Mutations of a nanobody directed at an HPr family phosphocarrier protein

The target is an HPr family phosphocarrier protein from Ligaoa zhengdingensis, or possibly one domain of it.

Target sequence: MKQKSIVLEAPCDIYNSRARDLHYAIQESGGEVFIEKLSSHKSCRGTHLLPILSLGIEKGDQIRLSTSDGHTDLPDLVRVLYQ

Starting nanobody, numbered sequentially along the chain: QVQLQESGGGLVQAGGSLRLSCAASGSIDNIFMMGWYRQAPGKEREFVAGIFSSGSTAYADSVKGRFTISRDNAKNTVYLQMNSLKPEDTAVYYCAVGKLEEVDDDYTLVIGPKYWGQGTQVTVSS

All structures and binding outcomes here are computed predictions, and none is a measurement.

The first candidate, F32E/F52H, is predicted to impair binding. In the starting nanobody, F32 of CDR1 rests against target P75 and V78, and F52 of CDR2 against target R79 and Y82. The mutant cannot be placed reliably, perhaps because these polar replacements cover a largely nonpolar surface poorly. The start remains the working design.

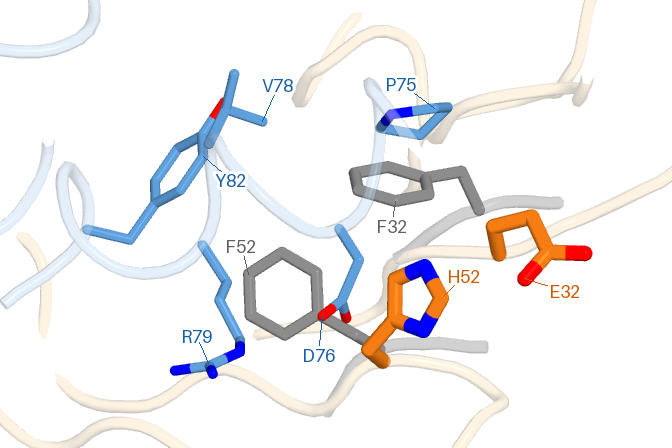
F32E/F52H overlaid on the earlier pose near target P75, V78, R79 and Y82, with old side chains gray, new ones orange and target residues blue. These views use one predicted model apiece and draw its polar contacts as dashes; the description keeps to bonds found in a majority of the models.

With M34R/I111F, predicted affinity increases greatly. In CDR3, I111 touched target Y82; in a shifted pose, F111 lies against target L8, V78 and Y82 and forms a backbone hydrogen bond with target V7. The ring plausibly suits this hydrophobic patch, but its effect is not separated from that of position 34, which makes no stable contact before or after. This becomes the working design.

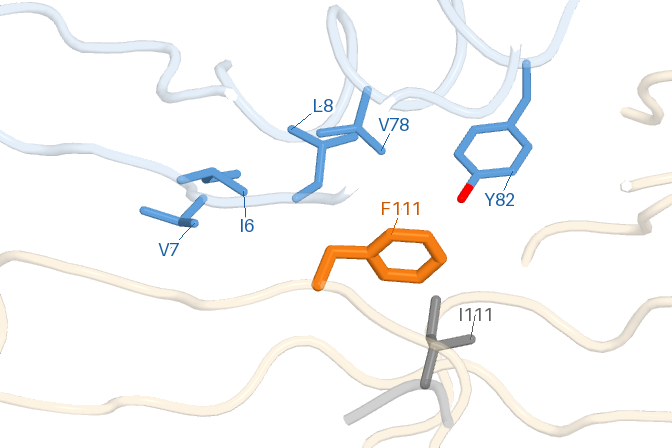
I111F near target V7, L8, V78 and Y82, with the old binder overlaid on the new pose.

Y59F/Y107P/T108A is less likely to bind, by the model. Y107 loses its contacts with target K2 and its backbone hydrogen bond to target S5, consistent with proline lacking an amide hydrogen. A108 still touches target S5 but lacks threonine's hydrogen bond, while position 59 stays peripheral. The mutations are dropped.

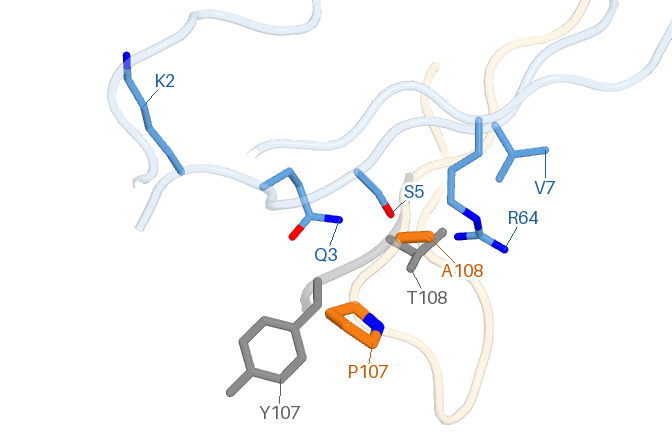
Y107P/T108A beside target K2, Q3 and S5.

The calculation strongly disfavors F52Y/L109S, and gives it no dependable placement. L109 had hydrogen-bonded through its backbone to target S5 and V7 while leaning on target I6. Serine may be too small and polar to support that strand pairing, although the hydroxyl added at position 52 could also contribute.

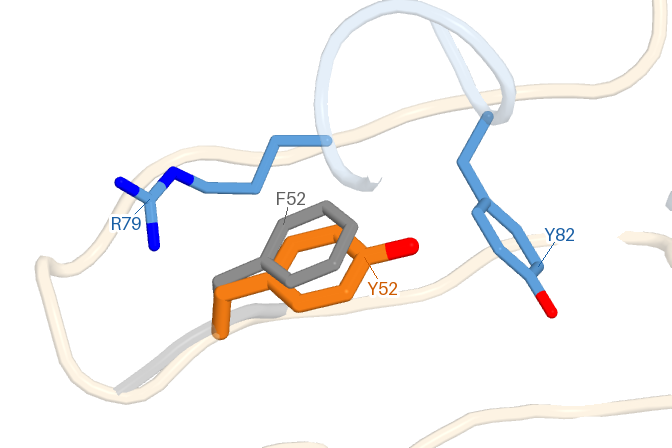
F52Y overlaid on the earlier pose beside target R79 and Y82.

F52Y/A58E/F111Y leaves predicted affinity about unchanged. The nanobody repositions, and E58 forms a salt bridge with target R79 and a hydrogen bond with target Q83. However, Y52 retains target R79 without Y82, and Y111 loses the stable contacts of F111. The polar gains may offset the nonpolar losses, and the working design is retained.

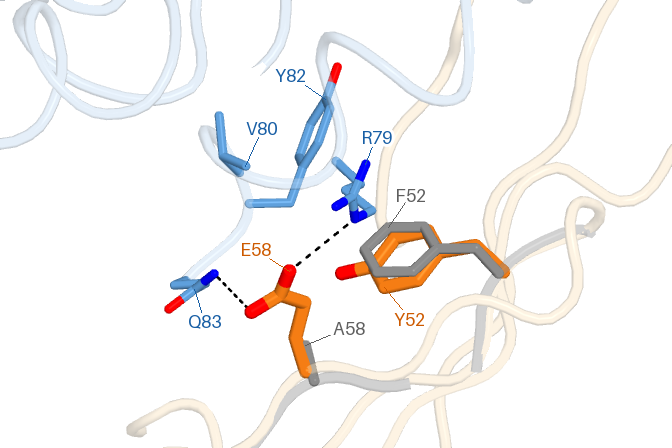
A58E/F52Y near target R79, Y82 and Q83, with the old binder overlaid on the new pose.

M33L/Y107D/K114P is predicted to boost binding. L33 preserves methionine's contact with target Y82. D107 gives up tyrosine's contacts with target K2 but pairs its backbone with target K4 as well as S5, and an acidic residue may suit this lysine-rich segment. Position 114 has no persistent contact in either form, while nanobody E102 gains a hydrogen bond to target Q3. All three mutations are carried forward.

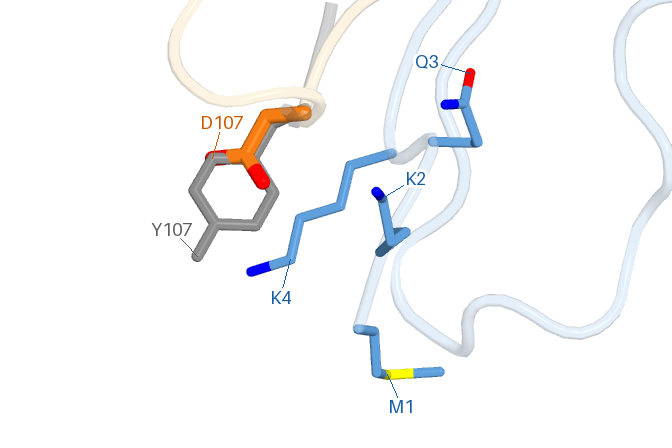
Y107D beside target K2, Q3 and K4.

Predicted affinity decreases sharply with L33M/D107Y/F111I, which restores three starting residues. M33 still meets target Y82, but Y107 loses the backbone bond to target K4. I111 touches target I6 and L8 without reaching Y82, and nanobody E102 lets go of target Q3. The loss cannot be assigned to one reversion.

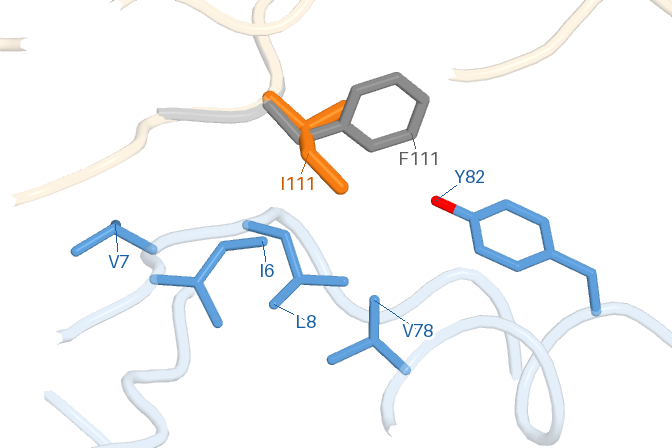
F111I among target I6, L8, V78 and Y82.

F32R/L33I/F52L is far less likely to bind, by the model, and its position on the target is uncertain. The original residues together covered target P75, V78, R79 and Y82. Removing both rings probably weakens that cover, and arginine brings positive charge toward target R79.

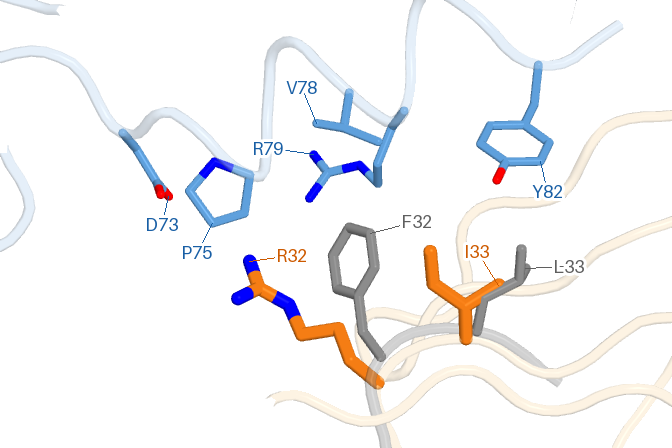
F32R/L33I overlaid on the earlier pose near target P75, V78, R79 and Y82.

S54Y/T108S is predicted to diminish binding substantially. Position 54 exchanges a glancing contact with target R79 for one with P75, and S108 keeps the hydrogen bond to target S5. Elsewhere, nanobody E102 and D106 lose hydrogen bonds to target Q3, and D107 its backbone bond to target S5. Threonine's branch may help hold the loop extended, though the bulky Y54 could also be responsible.

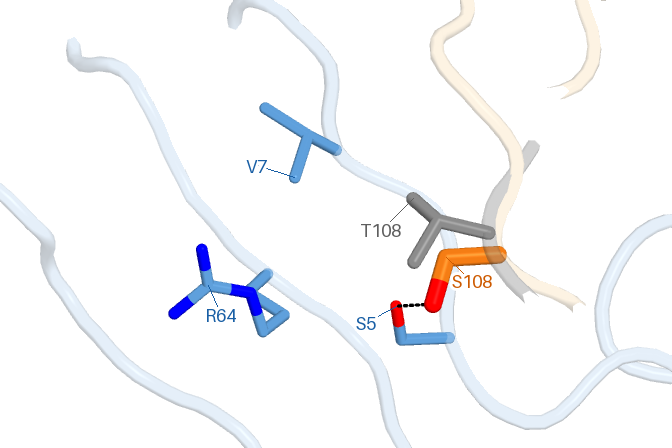
T108S near target S5, V7 and R64.

F32T/F52L/D107H is heavily disfavored by the calculation, which yields no trustworthy complex. Smaller side chains replace the rings that covered target P75, V78, R79 and Y82, and histidine removes the negative charge near target K4. Either kind of change could account for the result.

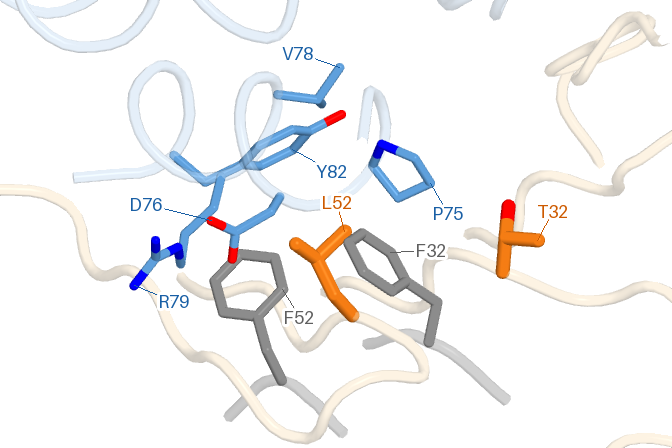
F32T/F52L near target P75, V78, R79 and Y82.

For F32L/D106W/L109N, predicted affinity falls steeply and the binding mode is unresolved. L109 had nestled against target Q3, I6 and P75, a mostly nonpolar site that probably suits asparagine poorly. The candidate also loses the ring over target P75 and V78 and adds bulk at D106, whose backbone bonded to target Q3.

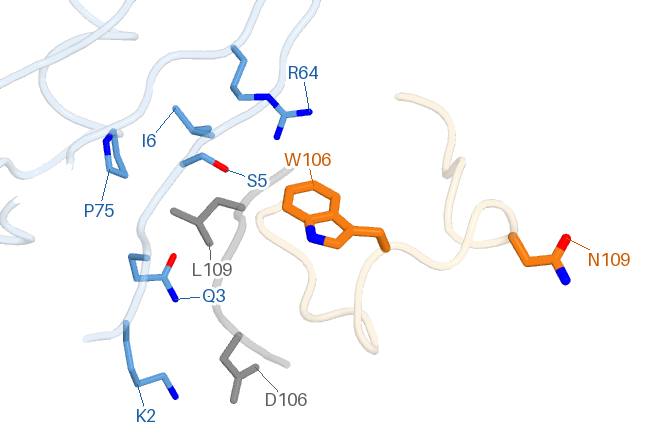
D106W/L109N overlaid on the earlier pose near target Q3, I6 and P75.

S56F/L109E/F111M is predicted to impair binding severely, again without a reliable structure. Glutamate would put a charge where leucine met target I6 and P75, which is probably costly. Methionine also replaces the ring against target L8 and Y82, while S56 had only grazed target R79.

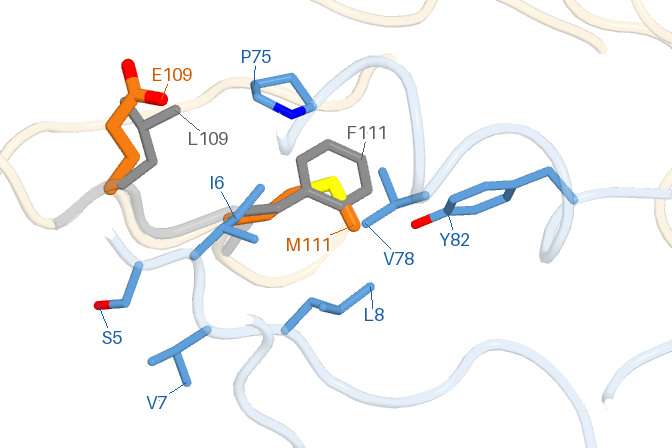
L109E/F111M near target I6, L8, P75 and Y82.

By the model, F52Y/F111Y is much less likely to bind, and no credible pose emerges. Each mutation adds a hydroxyl to a ring touching target Y82, and burying it without a partner may be unfavorable. The same pair was tolerated alongside A58E in an earlier background and a different pose, so its effect appears to depend on context.

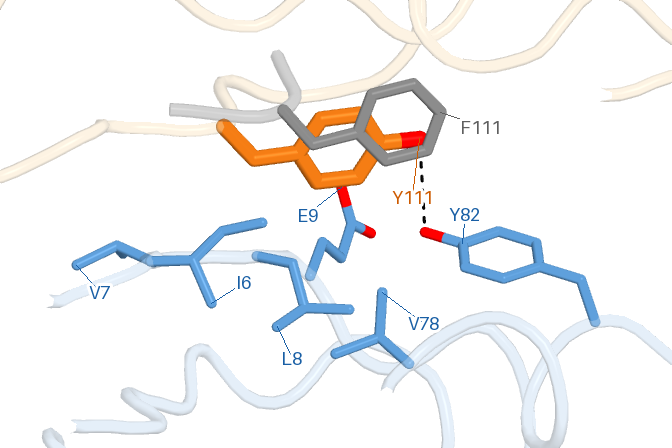
F111Y near target L8, V78 and Y82.

The calculation favors E102L/V110I, both in CDR3. L102 replaces glutamate's hydrogen bond to target Q3 with side-chain packing against the same residue, suggesting that this bond is dispensable. I110, like valine, only brushes target V7. Added nonpolar surface may help, although these modest contact changes do not fully explain the gain. The pair enters the working design.

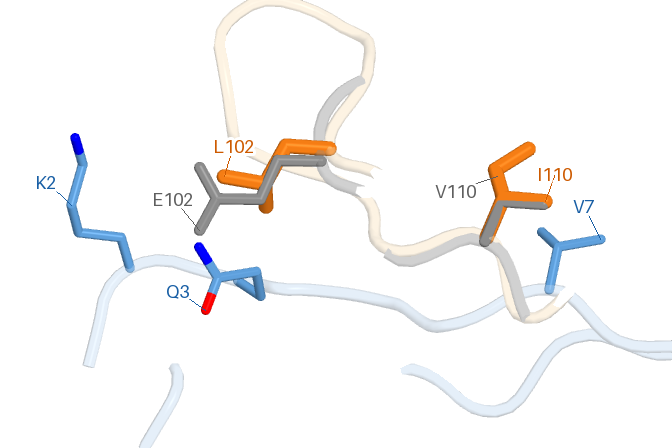
E102L/V110I beside target K2, Q3 and V7.

Predicted affinity drops markedly with F52W/L102F, which cannot be positioned with confidence. Both mutations enlarge a contacting side chain, one against target R79 and Y82 and the other against target Q3. Crowding at either site is a plausible cause.

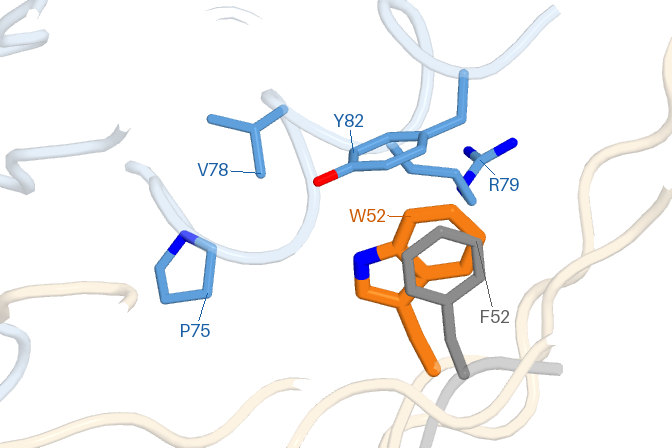
F52W near target R79 and Y82.

D106H/T108N is predicted to diminish binding greatly. H106 retains the backbone hydrogen bond to target Q3, and N108 still bonds to target S5. Between them, nanobody D107 gains side-chain contact with target K4 but loses its backbone bond to target S5. Disturbed strand pairing or the lost negative charge may matter, though the contacts change little for so large an effect.

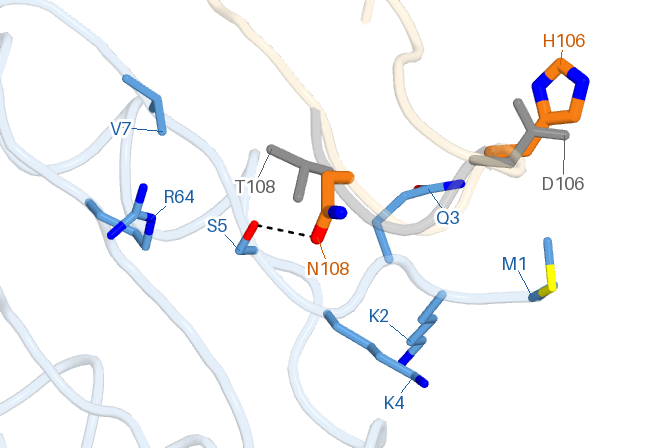
D106H/T108N near target Q3, K4, S5 and R64.

T108I/L109I is also strongly disfavored by the calculation. I108 has no hydroxyl to bond with target S5, and I109 keeps its backbone pairing but no longer touches target Q3. Nanobody L102 and D106 also lose target Q3, and D107 its backbone bond to target K4, suggesting that the loop peels away from the start of the target strand.

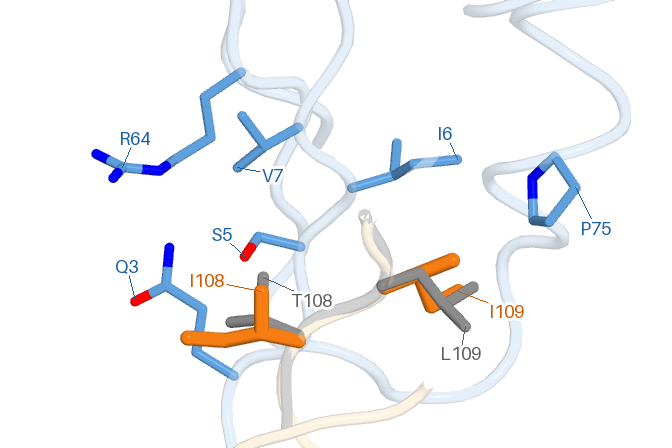
T108I/L109I near target Q3, S5, I6 and V7.

With L33Y/D106S/I110M, the nanobody is far less likely to bind, by the model. Y33 loses leucine's contact with target Y82, as do nanobody F47 and A58, perhaps because the larger ring does not fit. S106 no longer bonds to target Q3. M110 makes fuller contact with target V7, which apparently does not compensate.

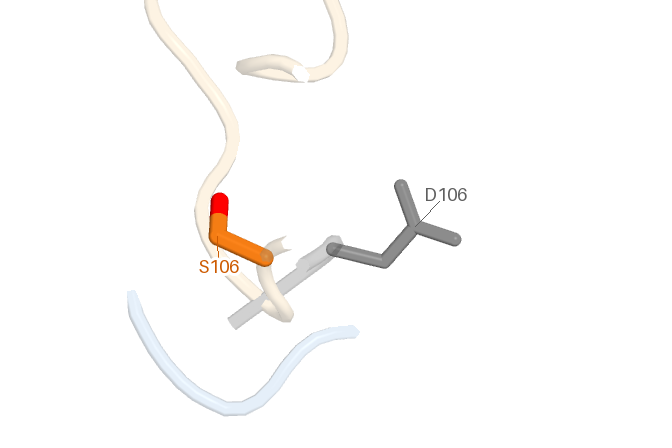
D106S, with the old binder overlaid on the new pose and no target residue close enough to be drawn.

G98N/L100A/F111I is predicted to improve binding. Position 98 makes no lasting contact in either form, and A100 gives up leucine's contact with target P75. I111 keeps the backbone bond to target V7 and the contact with L8, exchanging target V78 and Y82 for I6. Nanobody F47 gains target Q83, and D107 settles against target K4. The contacts do not clearly explain the improvement, but they show that a ring at 111 is unnecessary in this background. These mutations are kept.

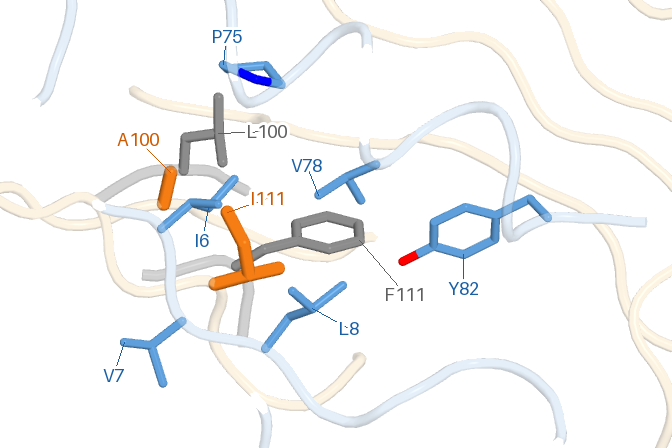
L100A/F111I near target I6, L8, P75, V78 and Y82.

This last working design is the best overall, with a confidently modelled interface and much higher predicted affinity than the start. It carries M33L/M34R/G98N/L100A/E102L/Y107D/V110I/K114P, with position 111 back to isoleucine.

Final sequence: QVQLQESGGGLVQAGGSLRLSCAASGSIDNIFLRGWYRQAPGKEREFVAGIFSSGSTAYADSVKGRFTISRDNAKNTVYLQMNSLKPEDTAVYYCAVNKAELVDDDDTLIIGPPYWGQGTQVTVSS

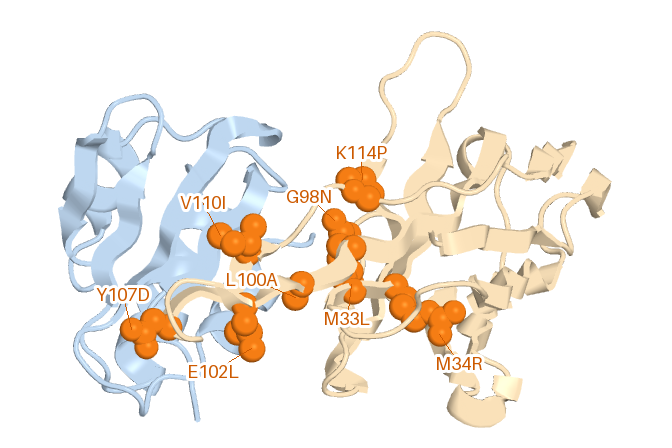
The final complex, with the target pale blue, the binder pale orange and side chains that differ from the start as orange spheres.

The predictions favor a binder that pairs CDR3 with the target strand from Q3 to V7 while covering the neighboring surface at P75, R79 and Y82. Along the strand, they favor aspartates at binder positions 106 and 107 near the target's lysines, threonine at 108 to hydrogen-bond with target S5, and leucine at 109 against target I6. Leucine at 102 and isoleucine at 110 flank this segment, and 111 takes isoleucine or phenylalanine against target L8, depending on its neighbors. On the adjacent surface, the preferred binder residues are F32 over target P75 and L33, F47 and F52 around target Y82.

Because mutations were always combined, these preferences remain inferences. The calculations argue against polar or charged residues at binder positions 32 and 109, replacing F52, enlarging L33, exchanging T108, and changes that loosen the backbone pairing, even when the mutated residue keeps its own hydrogen bond.